# Fitting a nanobody to the ribonuclease VapC

How does a binder grip a surface where acidic, basic and greasy side chains lie side by side, among backbone groups that need hydrogen-bond partners? Each polar group it covers must be compensated for the water it loses, and each nonpolar patch needs a matching shape. That is the problem at this site on the bacterial ribonuclease VapC.

Target sequence: MTSGLLDTSVVIDWHDPAVVAALPDEMAISAITAAELAAGPLLATTPIEAAKRQARLQEVESRLEPIPFDGAAVRSYGLIVAAVVREGRNPRSRFANLLIAATAHANRLDLYSRNTEDFSGLQTLIRVVAV

Starting nanobody: EVKLVESGGGLVQPGGSLRLSCAASGFTFGDAAMAWYRQTPGKQRDLVADISRGGVIVYGDSVKGRFTISRDNTKNTVYLQMNSLKPEDTAVYYCTAQESGGNPYWVKGPSWGQGTQVTVSS

Modelled complex:
């Protein structure tokens, strides 16, 4: 049985058959992903896109609660930032992704993403699975 | 073992109706989200309709207003009522189930049925 934390890119596409085939046996989302999904309908540039994003938000909210960003995740974020700085990168350019990574690290979860390059430099702390 | 068995497919004329059923076993049906997907030749599978354990429903854009998903937890069955059928609705229709992971933070990956053919033609 595999378990994983899905980032926002995976959740957006989780009805795509290729994404479905790559999902873990059990999956969860972070509070950061939940926040990004909640903003989605309000940021859409067309009514059709807004409706699609609203439907996805309702679907996700009906299935699961997000894992909270708690004290353990706060401490994991410190380790994540230190690793990013050690690689010579600016942690502020990817703030949301680093919070998601901290959630995965604190909960000992593999992180599933369609954009694994967003988590480069973190391989000693979390396993990132390409979807 | 999760088992999903679709039935109710067949040949129908444009404008007609069909009702698909999916009999489910091997899991706690009331805890699962149920869905219908379809696949046309040469294309990826598309979401048709999704119904959560609590009754929240999502439809694919092309079927809104024509198709209705429902579930009967006493019979462990999910249904798809398809009205005003069009030739572009021709596809294999698949039932899926997505179980809870045993607490509010987790959901399991989907299980798939074998599919039932729907053909809409004159």
């Amino acid at each position: 049985m595999t378990s994983g934390l899905l980032d926002t890119s995976v959740v957006i596409d989780w009805h795509d058959p290729a994404v479905v085939a790559a999902l873990p046996d059990e999956m969860a989302i972070s509070a950061i992903t939940a926040a990004e999904l909640a903003a989605g309908p309000l940021l859409a540039t067309t009514p059709i896109e807004a409706a699609k994003r609203q439907a996805r938000l309702q679907e996700v909210e009906s299935r699961l609660e997000p894992i909270p960003f708690d004290g353990a995740a706060v401490r994991s974020y410190g380790l994540i930032v230190a690793a990013v700085v050690r690689e010579g990168r600016n942690p502020r350019s990817r703030f949301a992704n680093l919070l998601i990574a901290a959630t995965a690290h604190a909960n000992r979860l593999d992180l599933y993403s369609r954009n694994t390059e967003d988590f480069s430099g973190l391989q000693t702390l979390i396993r990132v699975v390409a979807v | 073992e999760v088992k999903l068995v679709e039935s109710g497919g067949g040949l129908v004329q444009p404008g007609g109706s069909l009702r698909l059923s999916c009999a489910a076993s091997g899991f706690t049906f009331g805890d699962a989200a149920m869905a219908w997907y379809r696949q046309t030749p040469g294309k990826q599978r598309d979401l048709v309709a999704d119904i959560s354990r609590g009754g929240v429903i999502v439809y694919g854009d092309s079927v809104k207003g024509r198709f209705t998903i429902s579930r009967d937890n006493t019979k462990n069955t999910v249904y798809l009522q398809m009205n005003s059928l069009k030739p572009e609705d021709t596809a294999v229709y698949y039932c899926t189930a997505q179980e809870s992971g045993g607490n509010p933070y987790w959901v399991k990956g989907p299980s798939w049925g074998q599919g039932t053919q729907v053909t809409v033609s004159s």

All structures and binding outcomes here are computed predictions, with no measured affinities behind them. Residues are numbered sequentially along each chain, not by an antibody scheme.

In the starting model, the nanobody's third binding loop, CDR3, runs along target residues D25 to A28 and L64 to P68. CDR2 faces the target helix carrying E59 and R63, and the framework meets target H15, P17 and V20. Every mutation is in the nanobody, and each variant is compared with the parent sequence, the best design so far.

## 1. P104M+Y105V

Problem: What happens when neighboring proline and tyrosine residues in CDR3 become methionine and valine?

Solution: P104M+Y105V is a far poorer predicted binder. In the parent sequence, P104 makes a backbone hydrogen bond with target E65, and Y105 lies across target E65, P66, I67 and P68. The variant cannot be placed reliably, so its contacts are unknown. Losing the broad aromatic ring is a plausible cause, but the two mutations are not separated.

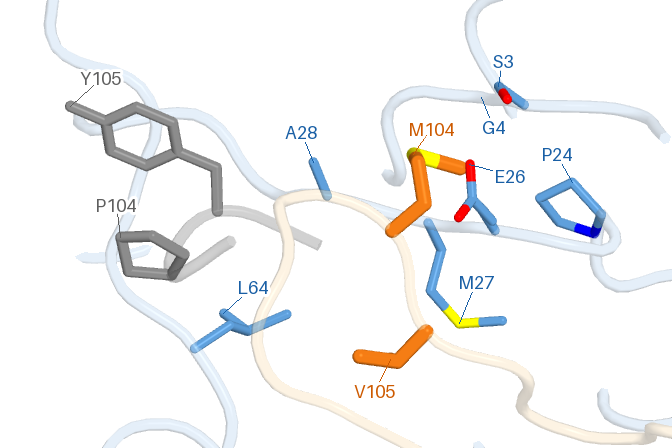
P104M+Y105V laid onto the parent's pose near target E26, M27 and L64, with old side chains gray, new ones orange and target residues blue. The close-ups each come from a single predicted structure, whose polar contacts are dashed; the discussion ignores those that don't recur across predictions.

## 2. G109K

Problem: What does a lysine do in place of a CDR3 glycine?

Solution: G109K is predicted to bind much more tightly and becomes the parent sequence. Glycine offers only a backbone hydrogen bond with target D25. Lysine keeps it, rests against target L23, P24 and D25, and adds a hydrogen bond to the L23 backbone. Its long hydrocarbon stem and polar tip seem well matched to this mixed stretch.

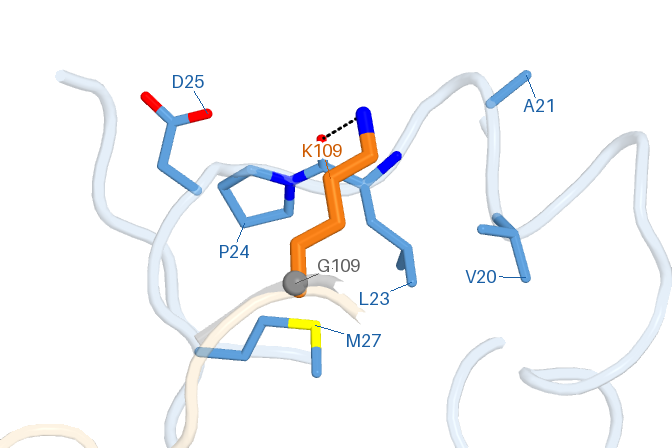
G109K with target L23, P24 and D25.

## 3. V107W

Problem: How does tryptophan compare with valine in the middle of CDR3?

Solution: V107W comes out behind in the prediction. Valine sits against target M27 and L64, with a backbone hydrogen bond to M27. Tryptophan retains all this and also reaches target W14, V60 and R63. Touching more residues need not mean fitting better, and the large ring probably crowds the space.

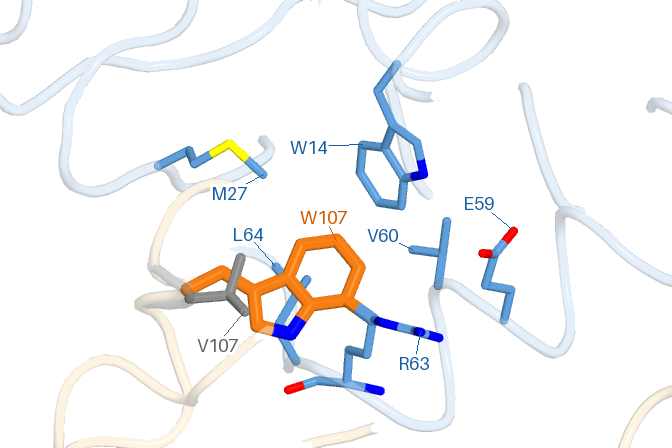
V107W among target W14, M27, V60, R63 and L64.

## 4. P104Y+V107Y

Problem: What comes of placing two tyrosines in CDR3?

Solution: P104Y+V107Y is predicted to bind far more weakly. Y104 touches target E65 but lacks proline's backbone hydrogen bond. Y107 keeps the backbone bond to target M27, but its packing shifts from M27 toward target R63, whose backbone it hydrogen-bonds. Elsewhere, some contacts form and others break, so neither mutation can be blamed alone.

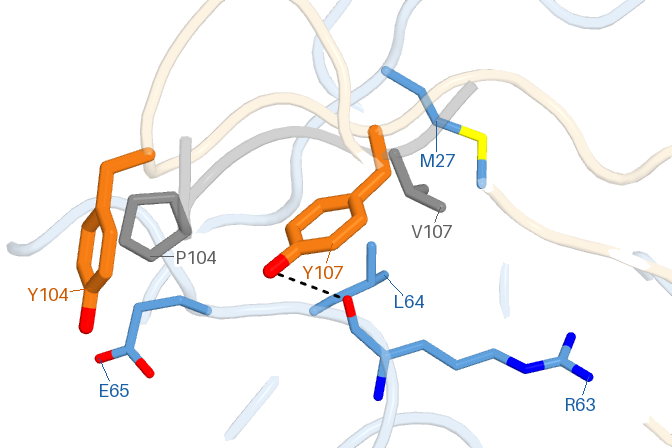
P104Y+V107Y with target M27, R63, L64 and E65.

## 5. V107I

Problem: Does one extra carbon at position 107 matter?

Solution: V107I is predicted to be tolerated, with no clear gain, so valine stays. Isoleucine preserves the contacts with target M27 and L64 and adds one with target R63. Both side chains are branched and nonpolar, and they appear to do the same job.

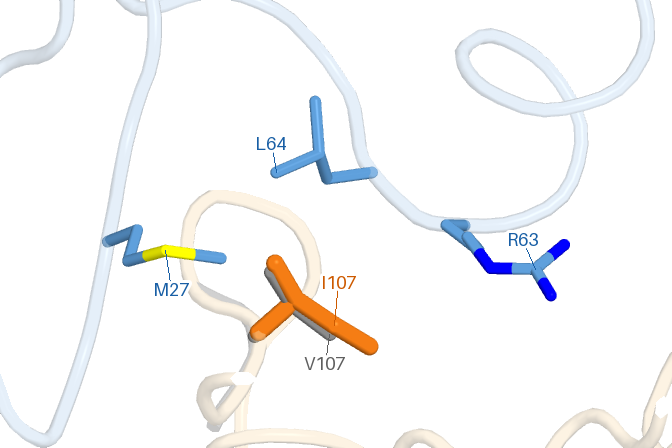
V107I beside target M27, R63 and L64.

## 6. Q98R

Problem: What if the glutamine near the start of CDR3 becomes arginine?

Solution: The predicted effect of Q98R is strongly negative. Glutamine hydrogen-bonds to target R63, while the variant yields no trustworthy binding geometry. A likely reason is that arginine replaces a neutral hydrogen-bond acceptor with a positive charge facing another positive charge.

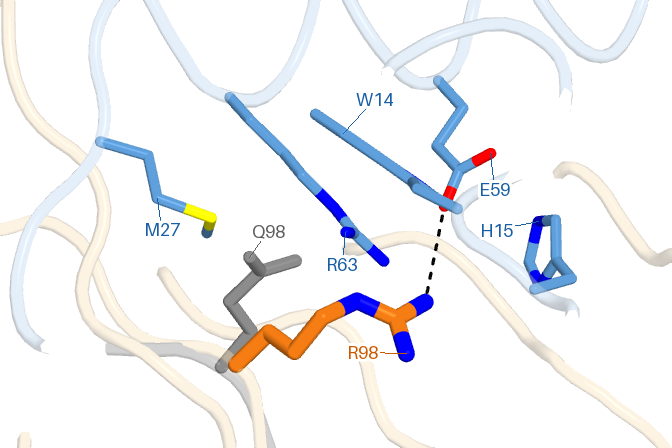
Q98R near target W14, E59 and R63.

## 7. K108G

Problem: What follows from removing the side chain at CDR3 position 108?

Solution: K108G comes out level in the prediction and is not kept. Lysine only grazes target D25, E26 and M27, and glycine still brushes D25 and M27. Elsewhere, nanobody D46 gains a salt bridge to target K52, while K109 loses its packing against target D25. The side chain at 108 seems to contribute little.

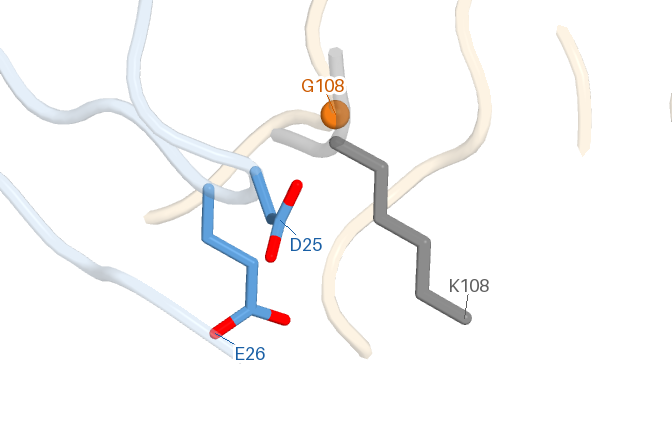
K108G beside target D25 and E26.

## 8. V107R

Problem: How does position 107 respond to a long, charged side chain?

Solution: V107R is a much poorer predicted binder. Arginine keeps the backbone bond with target M27 and the contact with target L64, and hydrogen-bonds to the backbone of target R63. Like tyrosine, however, it gives up packing against M27, and it also brings positive charge beside R63. Together, the substitutions suggest a space suited to compact, nonpolar residues.

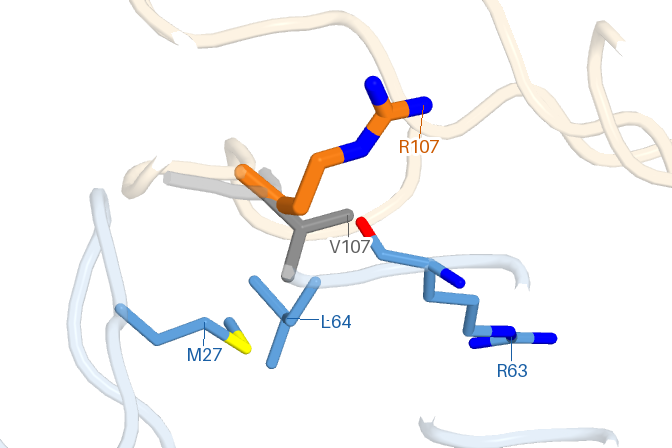
V107R with target M27, R63 and L64.

## 9. G102P+P104Y

Problem: What happens when CDR3 gains a proline at 102 and trades the one at 104 for tyrosine?

Solution: G102P+P104Y comes out ahead in the prediction, and both mutations join the parent sequence. G102 has no lasting contact, whereas P102 leans on target E26. Y104 keeps proline's packing and backbone bond with target E65, though nanobody P110 loosens from target V20. P102 may also stiffen the loop, but this pair alone cannot assign the credit.

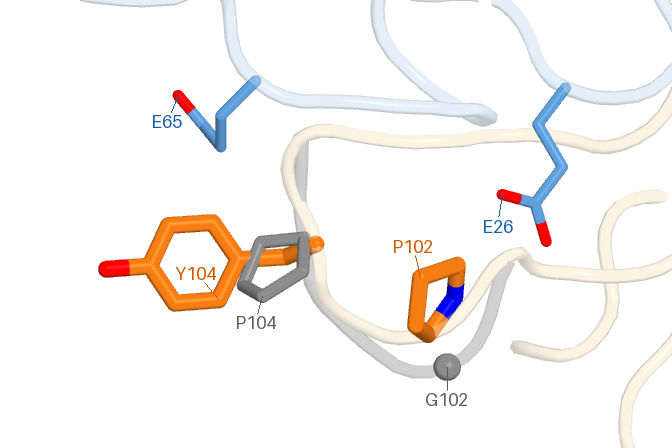
G102P+P104Y with target E26 and E65.

## 10. Y104R+W106F

Problem: How does CDR3 fare with a positive charge at 104 and a smaller ring at 106?

Solution: Y104R+W106F is predicted to bind about as well as the parent sequence, which stays. R104 adds a salt bridge to the existing contacts with target E65. F106 still covers target E26, M27, A28 and L109 but loses tryptophan's reach to target S3. Both changes may be neutral, or a gain may cancel a loss.

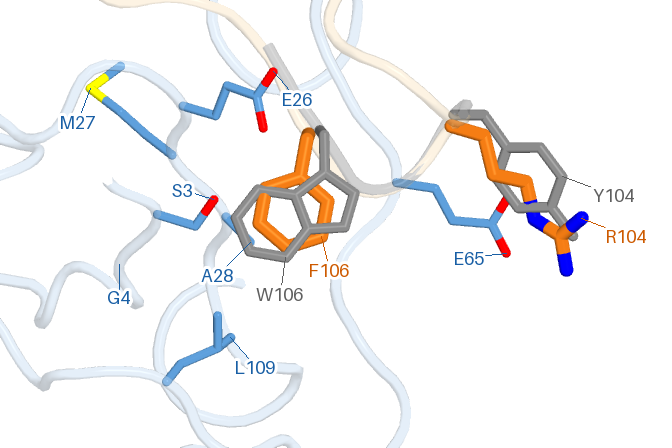
Y104R+W106F with target S3, E26, M27, A28, E65 and L109.

## 11. G54V

Problem: What is the effect of replacing a CDR2 glycine with valine?

Solution: G54V is predicted to be damaging. Neither residue makes consistent contact with the target, so the interface offers no explanation. Glycine may allow a backbone turn that branched valine resists.

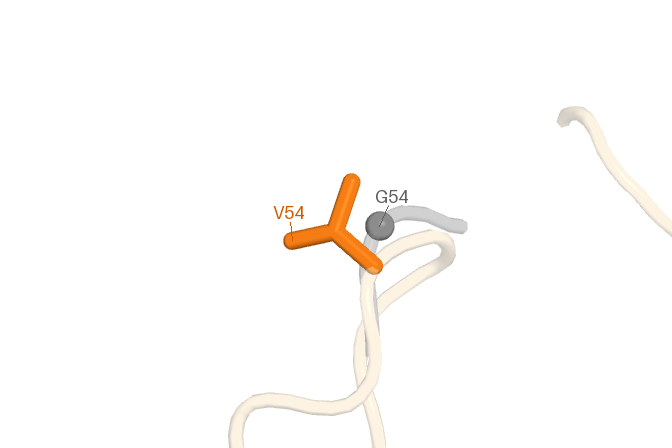
G54V, with no target residue close enough to draw.

## 12. P110I

Problem: What changes when isoleucine replaces the proline near the end of CDR3?

Solution: P110I comes out far behind in the prediction. Proline only skims target V20 and L23 here, and isoleucine holds no stable contact. Nanobody P102 also loses its contact with target E26, hinting that P110 helps shape the wider loop.

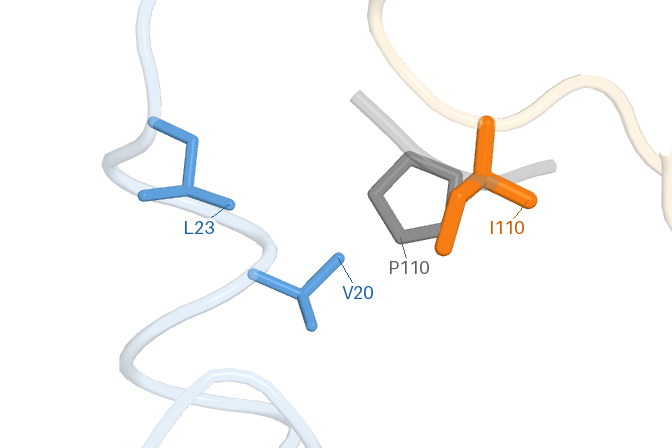
P110I near target V20 and L23.

## 13. Y104P

Problem: What happens if position 104 returns to proline while P102 remains?

Solution: Y104P makes no clear difference to predicted binding, and tyrosine stays. Either residue touches target E65 and forms the same backbone hydrogen bond. This points to G102P as the source of the gain in variant 9, and makes V107Y the likelier liability in variant 4.

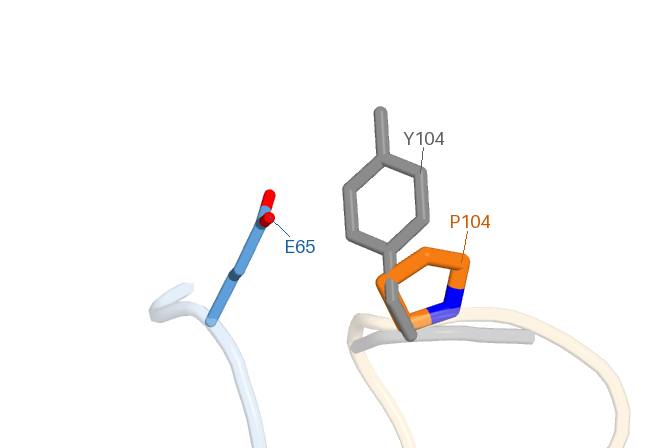
Y104P beside target E65.

## 14. R53S

Problem: How does a small serine compare with arginine in CDR2?

Solution: R53S is a better predicted binder and becomes the parent sequence. Contacts do not explain why, since neither residue steadily engages the target. Removing a bulky positive side chain might ease the loop's conformation or its longer-range electrostatics, but that is conjecture.

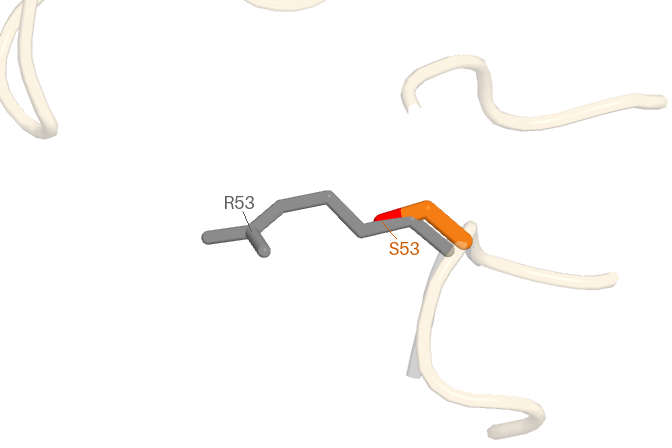
R53S, with no target residue near enough to show.

## 15. P110I

Problem: With S53 in place, how does isoleucine fare at 110?

Solution: P110I is predicted to bind more weakly. In this parent sequence, proline sits against target V20, while isoleucine makes only glancing contact with target W14, H15 and V20. Nanobody K109 shifts its packing from target D25 to M27, and nanobody V58 loses target A55. Again, the disturbance seems to spread beyond the mutated position.

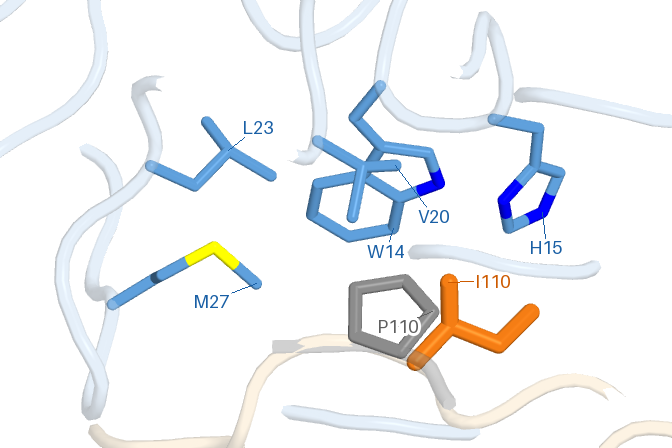
P110I near target W14, H15, V20, L23 and M27.

## 16. D50V

Problem: What if a CDR2 aspartate becomes nonpolar valine?

Solution: The predicted effect of D50V is negative. Aspartate lies close to the like-charged target E59 but forms a salt bridge with target R63. Valine removes the repulsion and touches E59, yet forfeits the bridge, and nanobody A33 also loses contact with R63. The salt bridge appears to be worth more than the repulsion costs.

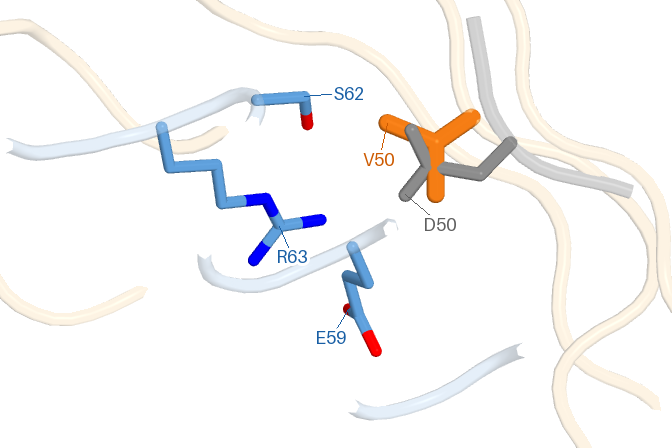
D50V facing target E59, S62 and R63.

## 17. S100P+P110I

Problem: What results from adding a CDR3 proline at 100 while replacing the one at 110?

Solution: S100P+P110I is a poorer predicted binder. Position 100 has no persistent target contact as either serine or proline, and position 110 exchanges target V20 for W14. The result agrees with P110I alone, while the effect of S100P by itself is unknown.

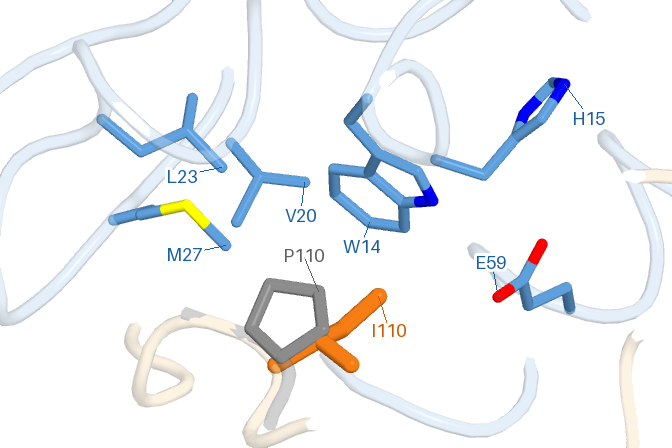
P110I with target W14, H15, V20 and M27 nearby.

## What this target wants from a binder

The best design is variant 14, which carries R53S+G102P+P104Y+G109K. It is predicted to bind far more tightly than the start, with a confidently modelled interface.

Final sequence: EVKLVESGGGLVQPGGSLRLSCAASGFTFGDAAMAWYRQTPGKQRDLVADISSGGVIVYGDSVKGRFTISRDNTKNTVYLQMNSLKPEDTAVYYCTAQESGPNYYWVKKPSWGQGTQVTVSS

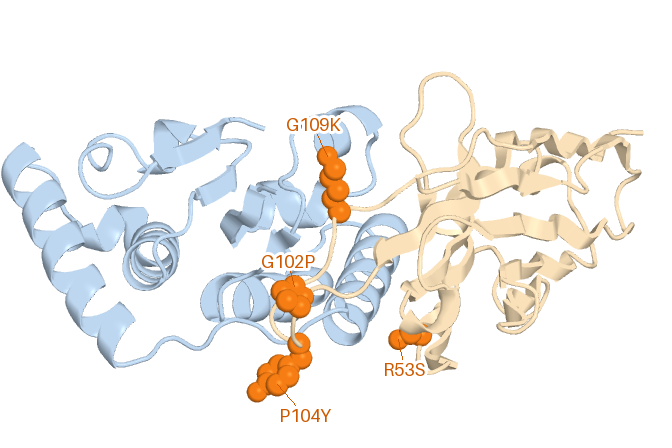
The whole final complex, with the target pale blue, the nanobody pale orange and the side chains that differ from the start as orange spheres.

The predictions favor a CDR3 that pairs backbone to backbone with the target, through positions 104, 107 and 109 bonding to target E65, M27 and D25. Position 107 suits compact valine or isoleucine, and 109 does much better with lysine than glycine. Aromatic rings at 105 and 106 cover broad patches, although neither is tested alone. Prolines at 102 and 110 are favored, perhaps for holding the loop's shape, while the side chains at 104 and 108 have more freedom.

Around target R63, the models prefer an acidic partner at nanobody position 50 and a neutral hydrogen-bonding one at 98. Away from direct contact, they favor serine over arginine at 53 and glycine over valine at 54. They argue against bulk or positive charge at 107, arginine at 98, isoleucine in place of P110, and trading the D50 salt bridge for a nonpolar contact.